The target is MAM domain-containing protein 2-like isoform X1, from Amniota, possibly just one domain of it: MYIEASNMIYGQKAQLISRLLRKTFGHQCLIFFYHMYGSGTGLLNVYLKKHGAKKETLIWRRRGEQSISWLRGLIEYTCDKSHQIIFEAMRGISIRSDIAIDDISFQRGPCKEMEETTLQSSGYSADFNEIEY

The starting binder was a 120-residue nanobody, numbered here sequentially rather than by an antibody scheme: EVQLAESGGGLVEPGGSLRLSCAASGRTFSSYTMGWGRQAPGKQRELVATITRSGRTSYVDSVKGRFTISRDNAKNTVYLQMNSLKPEDTAVYYCNAKRQSFFEKPEESWGQGTQVTVSS

In silico complex, binder last:
Amino acid sequence: MYIEASNMIYGQKAQLISRLLRKTFGHQCLIFFYHMYGSGTGLLNVYLKKHGAKKETLIWRRRGEQSISWLRGLIEYTCDKSHQIIFEAMRGISIRSDIAIDDISFQRGPCKEMEETTLQSSGYSADFNEIEY
Amino acid sequence: EVQLAESGGGLVEPGGSLRLSCAASGRTFSSYTMGWGRQAPGKQRELVATITRSGRTSYVDSVKGRFTISRDNAKNTVYLQMNSLKPEDTAVYYCNAKRQSFFEKPEESWGQGTQVTVSS
Repeated sequence: MYIEASNMIYGQKAQLISRLLRKTFGHQCLIFFYHMYGSGTGLLNVYLKKHGAKKETLIWRRRGEQSISWLRGLIEYTCDKSHQIIFEAMRGISIRSDIAIDDISFQRGPCKEMEETTLQSSGYSADFNEIEY
Repeated sequence: EVQLAESGGGLVEPGGSLRLSCAASGRTFSSYTMGWGRQAPGKQRELVATITRSGRTSYVDSVKGRFTISRDNAKNTVYLQMNSLKPEDTAVYYCNAKRQSFFEKPEESWGQGTQVTVSS
């Protein structure tokens, strides 16, 4: 009779990847809403991947339970090339927790211009059809 | 699963206004993107307005500027304010709820509908 060894597997991931975006002209604000609630909530990462690059760059992260409510995420960035934005959820220890995002958009200019206004639709939205998981 | 109950339909003259309400129960309301669809006789159901979990709205061209969707998460209710009504707006109006996340199965629900009739 063999003794079975059990391995715990952590870090199931899922990704939502934008269409190819044009280079920025000055600062650009990436605006989105996210929900991370529950014991054992994992990671939500945002990456910037320049077109043709081998590696993406981490530009924003939240770990663990954040709020019972939806929260606004703001990322001020520049990119001198065509690029993609990648949202990556990594499941934590509990498979019962979940992560969600919504209302992803871009506005020209620094993010602090947005802090005193409600979400506006005047920018352009990234196209997040078909998720690579 | 979320349960949806529409109200506020009725008969109204062209140019008039109506406000539809949709009460939600069963699951956490704030986790749903809400919408209104309509179905006229002999036609396919179409979504005409949506409001996301964070409050962003979207409309089809035929109702832009006349219809306003809103939500009240404290009351688990979504509204459709319909102004400048036209005979072409005559339909059964249905409340819609969608939920999507990274790891849970997608969910969509429709209500039973409320009749809106625009005629003189």

The site combined a hydrophobic patch on the target, including A14, L16, A89, I99 and I101, with the acidic D98, D102 and D103 and the aromatic F33 and W70. The nanobody's CDR3 loop covered the patch, CDR2 lay against D102 and D103, and CDR1 reached W70. All structures and effects on binding described here were computed, not measured.

The first variant combined S30G, S54G and F102N, and in predicted binding it was a large step backward from the starting design. The two serines had hydrogen-bonded to target W70 and D103, while binder F102 had filled the hydrophobic patch. No reliable pose emerged. A small polar asparagine probably suited the patch poorly, though any of the three changes could have contributed.

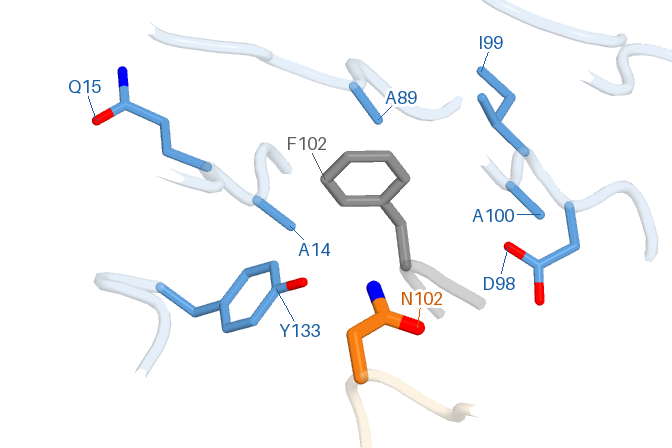
F102N overlaid on the earlier pose near target A14, A89 and I99, with the old side chain gray, the new one orange and target residues blue. Throughout, dashed lines are the polar contacts of just the one model drawn; the text follows the consensus of the predictions, so the two can differ.

With T52E and F102V, binding was expected to fall far below that of the current lead, still the starting design. Binder T52 had hydrogen-bonded to target D103, which glutamate would probably repel, and valine offers much less surface than phenylalanine. The variant could not be placed with confidence.

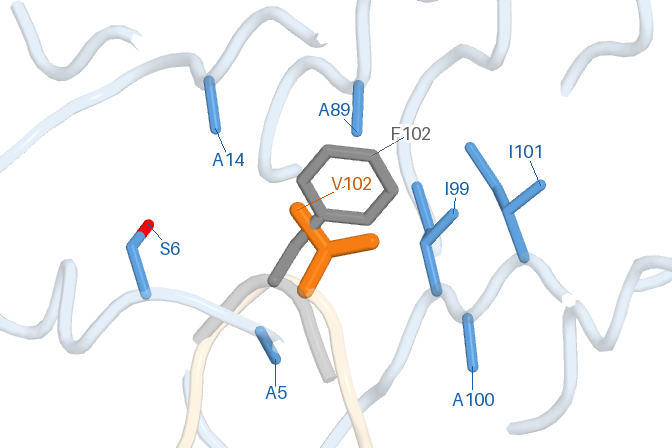
F102V near target A14, A89, I99 and I101.

A variant carrying T52H, S54Y and S101F was predicted to bind far worse than the current lead. It replaced three small residues that had hydrogen-bonded to target D103 or D98 with bulky rings. Crowding and lost bonds may explain why no clear pose remained.

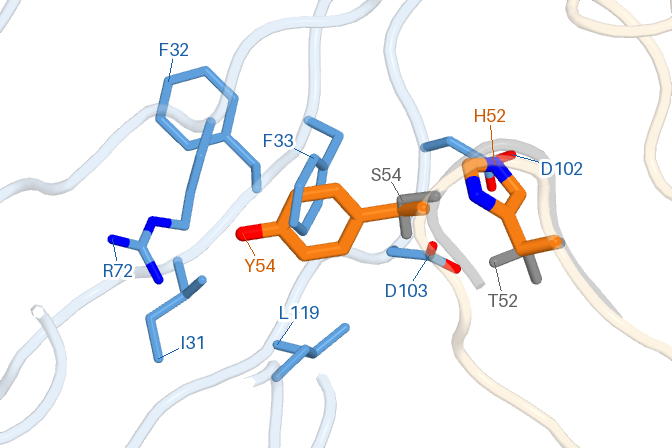
T52H and S54Y overlaid on the earlier pose, beside target F33, D102 and D103.

In the modelled complex, T52L with S54G bound far less favorably than the current lead. Both CDR2 hydroxyls facing target D103 disappeared, along with the side chain resting on target F33. The pose became uncertain, suggesting that these small contacts together helped seat the loop.

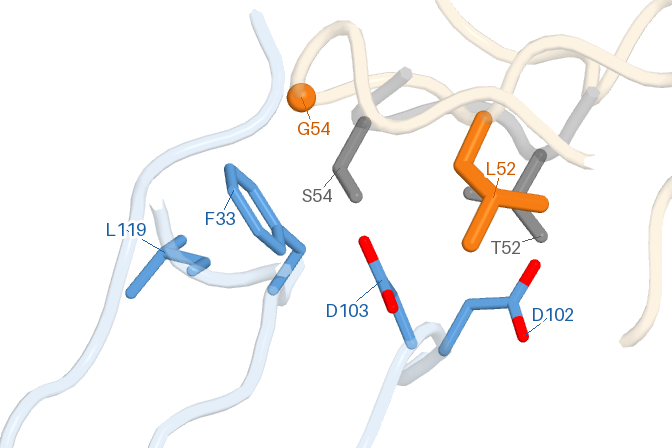
T52L and S54G near target F33 and D103.

Next came R56V with F102Y, which sharply lowered predicted affinity. Binder R56 had leaned on target D103 and L119, and valine lacks both its reach and its charge. Tyrosine kept the ring at binder position 102 but added a hydroxyl that the hydrophobic patch might not accommodate. There was no dependable pose, and the two effects could not be separated.

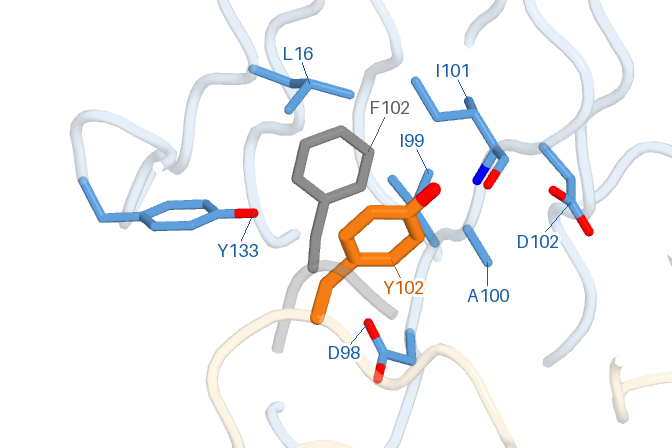
F102Y overlaid on the earlier pose, among target L16, I99, I101 and Y133.

Once R53P was made, the computed interaction weakened. Binder R53 had formed a salt bridge and a backbone hydrogen bond with target D102, bonded to the backbone of target I101, and rested on target W70. In a shifted pose, proline kept only the W70 contact, as might be expected without a charge or a backbone NH.

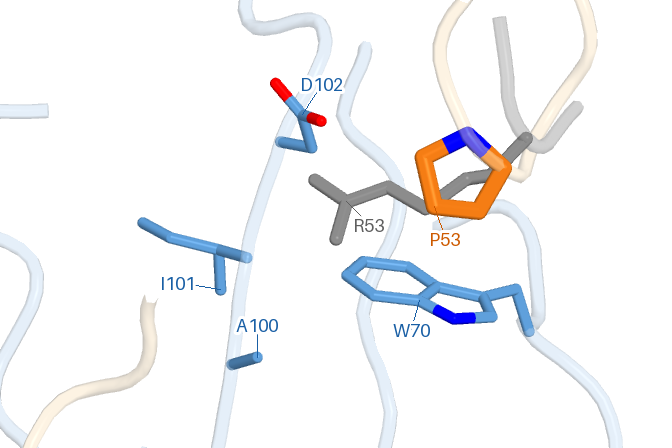
R53P beside target W70, I101 and D102.

For predicted binding, F102T alone was a major setback from the current lead. The phenylalanine had nestled among target A14, L16, L44, A89, I99 and I101, and threonine left no convincing pose. A short, partly polar side chain apparently could not replace the ring.

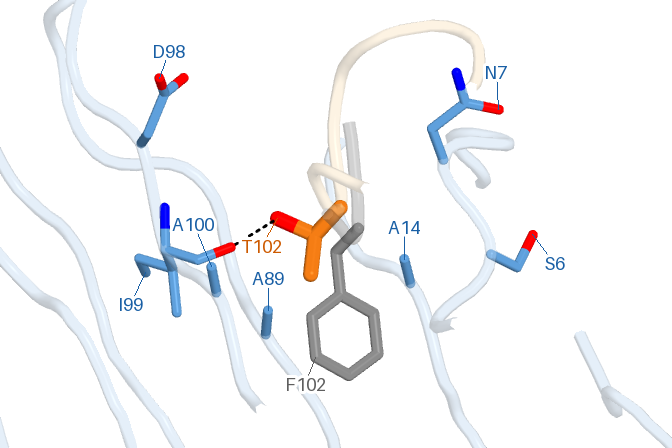
F102T near target A14, A89 and I99.

With S54R and Q100T, binding was expected to drop steeply. Binder Q100 had only grazed target A100 and I131, whereas binder S54 sat against target F33 and D103. Arginine may have been too large there despite its complementary charge, but no trustworthy pose was available to check.

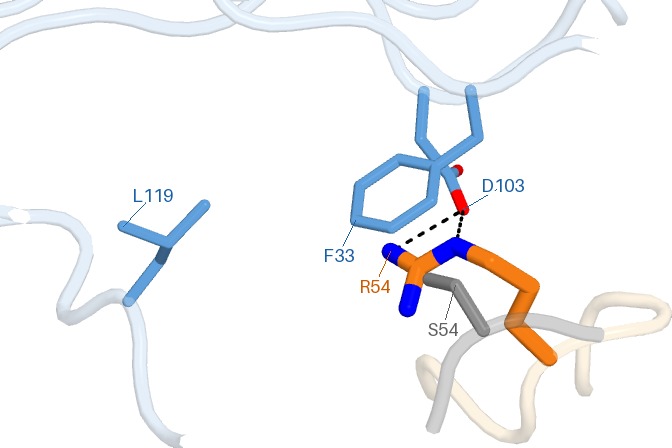
S54R beside target F33, D103 and L119.

The combination of S30T, T52P and S54L was computed to bind far worse than the current lead. It removed both hydroxyls facing target D103 and put a rigid proline in CDR2. Those changes seem likelier causes than the conservative CDR1 swap, although the pose was unresolved.

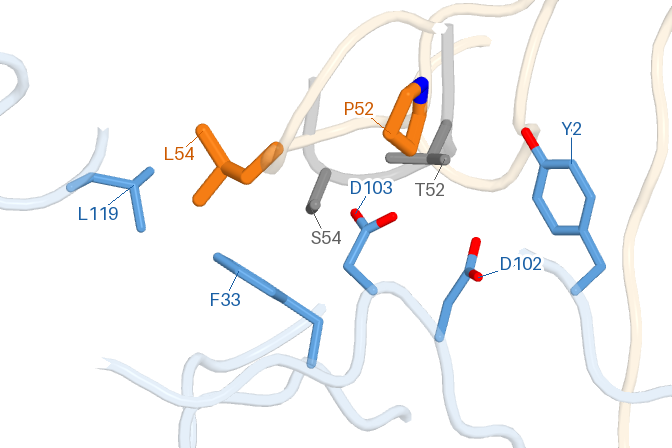
S54L and T52P near target F33, D102 and D103.

In the model, F103K bound much less favorably than the current lead. Binder F103 had spread across target K13, A14, A89, M90, R91 and D98, while lysine yielded no settled pose. Any attraction to D98 apparently could not make up for losing the ring and bringing a positive charge near K13 and R91.

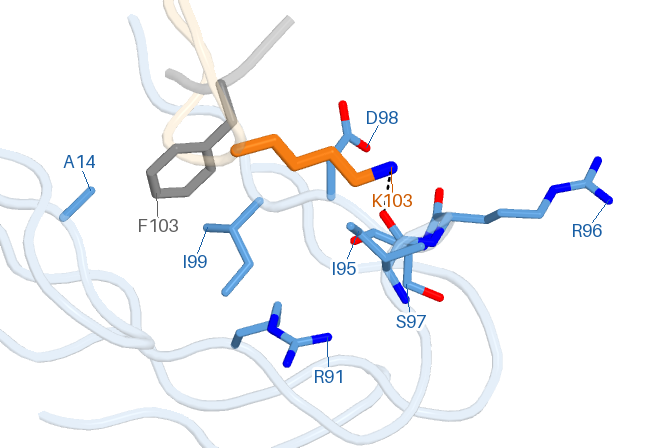
F103K near target A14, R91 and D98.

Another variant paired S54V with F103N, and its predicted affinity was greatly reduced. Valine could not supply serine's hydroxyl to target D103, and asparagine lacked the broad face that had covered target A14 and R91. The uncertain pose may reflect damage to both loops.

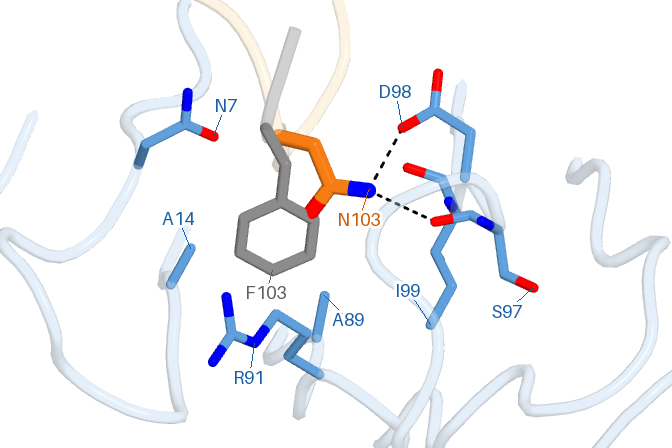
F103N near target A14, A89 and R91.

Making G55Q undermined the predicted interaction. Neither residue at this CDR2 position touched the target consistently, so contacts do not explain the loss. Glycine may have allowed a backbone turn that glutamine disfavors.

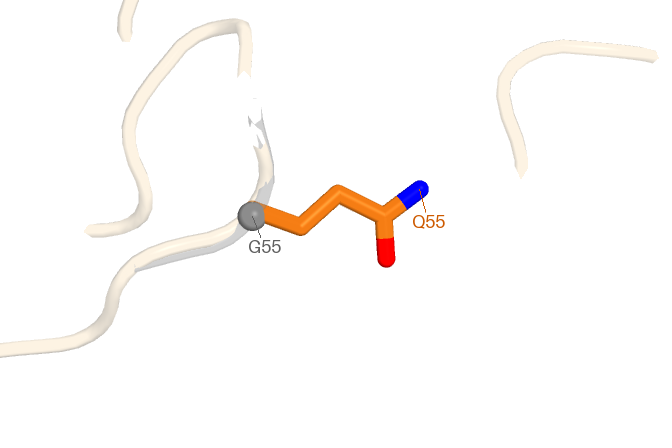
G55Q with the old binder overlaid on the new pose and no target residue close enough to draw.

In predicted binding, S30N was an improvement over the current lead. Asparagine kept the backbone hydrogen bond to target W70 and added a bond to the backbone of target I68, plausibly because its amide reaches farther than serine's hydroxyl. Binder F102 also gained contact with target A100. This variant became the current lead.

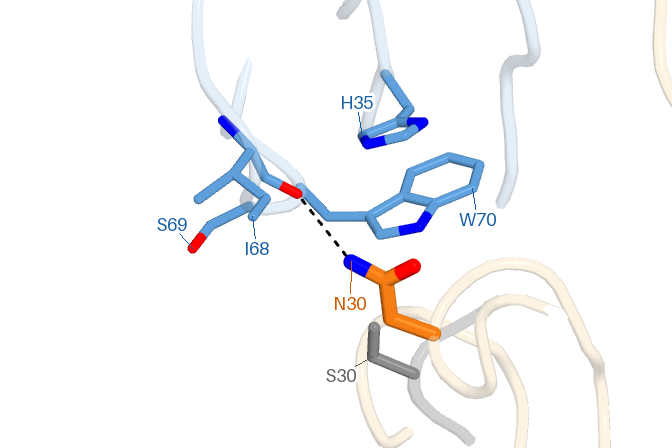
S30N beside target I68, S69 and W70.

With T52F, Q100L and F103Y added, binding was expected to increase over the current lead. Binder F52 gave up threonine's hydrogen bond and lay across target D102 and D103. Binder position 100 moved from target Y133 to L16 and I101, suitable partners for leucine, while binder Y103 kept a smaller footprint on target A14 and R91.

The pose shifted. Binder T33 gained a hydrogen bond to target D102, binder S54 moved from target F33 to W70, and binder R56 took over the F33 contact. Binder N30 lost both its hydrogen bonds. No single change could be credited, and all three were carried forward.

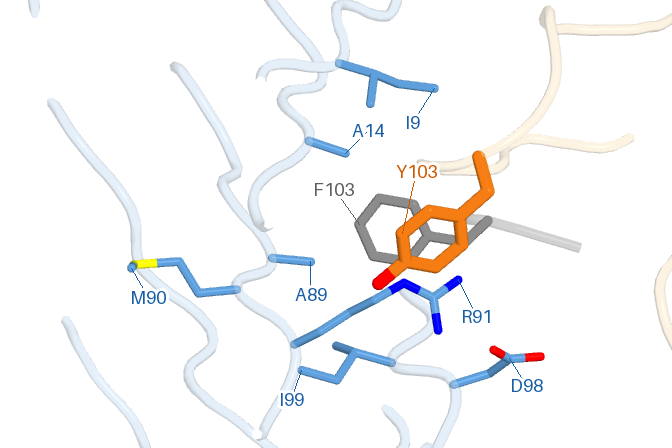
F103Y near target A14, A89 and R91.

Set against this new lead, R53V was predicted to bind worse. In a different pose, valine touched target W70 and D102 and retained the backbone hydrogen bond to D102. Losing the salt bridge and the bond to target I101 probably outweighed that packing.

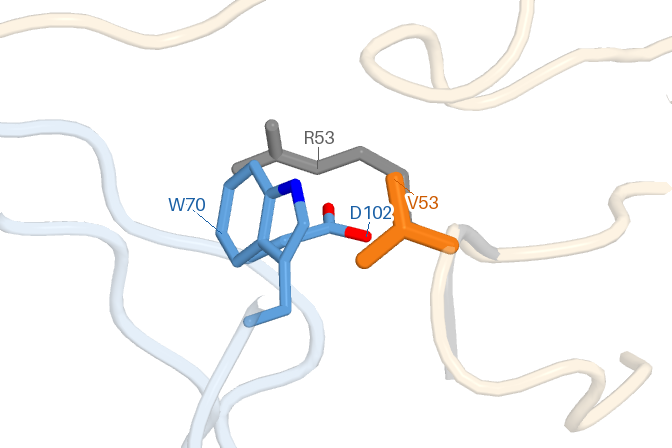
R53V near target W70 and D102, with the old binder overlaid on the new pose.

The modelled F102Q variant bound far less favorably than the current lead. The ring had been surrounded by target residues including L16, L44, F87, A89 and I101, and glutamine gave no credible pose. As with threonine, a polar side chain seemed a poor match for this patch.

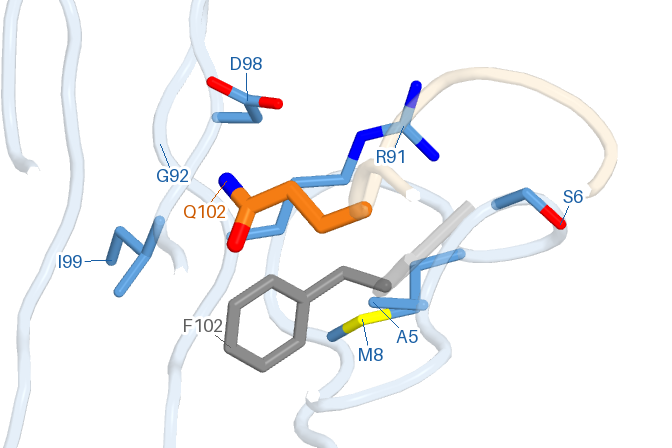
F102Q near target M8, R91, D98 and I99.

Then came R53V together with E104P, which raised predicted affinity above the current lead. Valine made the same contacts as it had alone. Binder E104 had formed a backbone hydrogen bond to target N7, whereas proline merely brushed target Y133. As the pose shifted, binder S54 left target W70 to touch F33 and hydrogen-bond to D103, and binder R99 bonded to target H35. Binder R56 and L100 lost contact with target F33 and L16, respectively.

Since R53V alone had been worse, E104P made the difference in this background, perhaps by stiffening CDR3 or removing a negative charge near an acidic surface. Both changes entered the current lead.

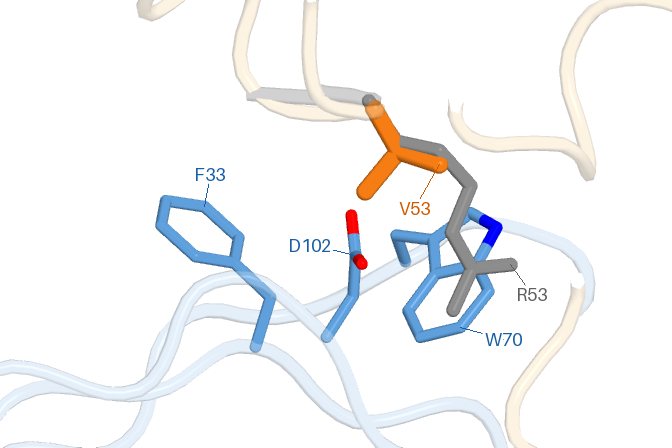
R53V near target F33, W70 and D102, with the old binder overlaid on the new pose.

Once S31L was made, the predicted interaction stayed about level with the current lead. Serine had only skimmed target W70, while leucine rested on target H35. Binder N30, S101 and F102 picked up contacts with target W70, D98 and Q15, respectively. These additions brought no clear benefit, and the change was not kept.

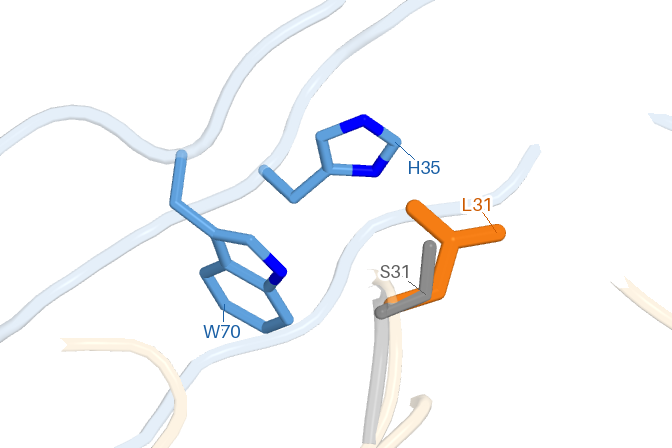
S31L beside target H35 and W70.

The best design therefore carried S30N, T52F, R53V, Q100L, F103Y and E104P. It had a confidently modelled interface and was predicted to bind far better than the start: EVQLAESGGGLVEPGGSLRLSCAASGRTFNSYTMGWGRQAPGKQRELVATIFVSGRTSYVDSVKGRFTISRDNAKNTVYLQMNSLKPEDTAVYYCNAKRLSFYPKPEESWGQGTQVTVSS

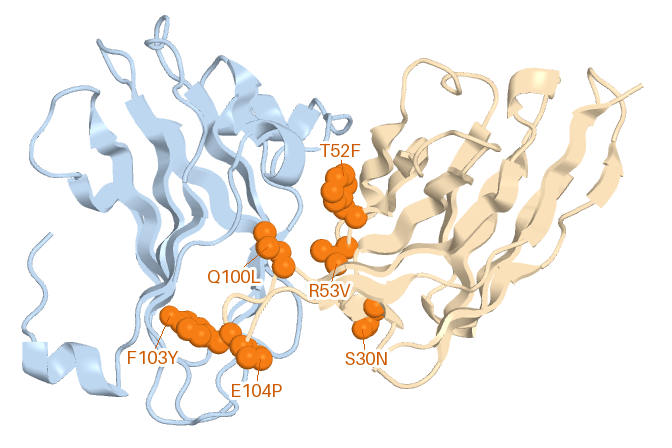
The final complex, with the target pale blue, the binder pale orange and side chains that differ from the start as orange spheres.

For this target, the predictions favor a CDR3 that covers the hydrophobic patch. That means phenylalanine at binder position 102 and an aromatic ring at 103, where the final tyrosine also hydrogen-bonded to the target backbone. Every variant that replaced F102, or put a nonaromatic polar residue at 103, fared far worse. In support, binder L100 lay against target I101 and I131, and binder R99 formed a salt bridge with target D98.

Along target D102 and D103, the favored binder kept T33 and a small S54 for hydrogen bonds, R56 for a salt bridge, and glycine at 55. Replacements of S54 appeared only in losing combinations, so they warrant caution. Binder position 52 accepted phenylalanine in one combination, while variants with glutamate, histidine, leucine or proline there lost. At binder position 53, the predictions argue against proline and favor keeping arginine, unless valine comes paired with proline at 104.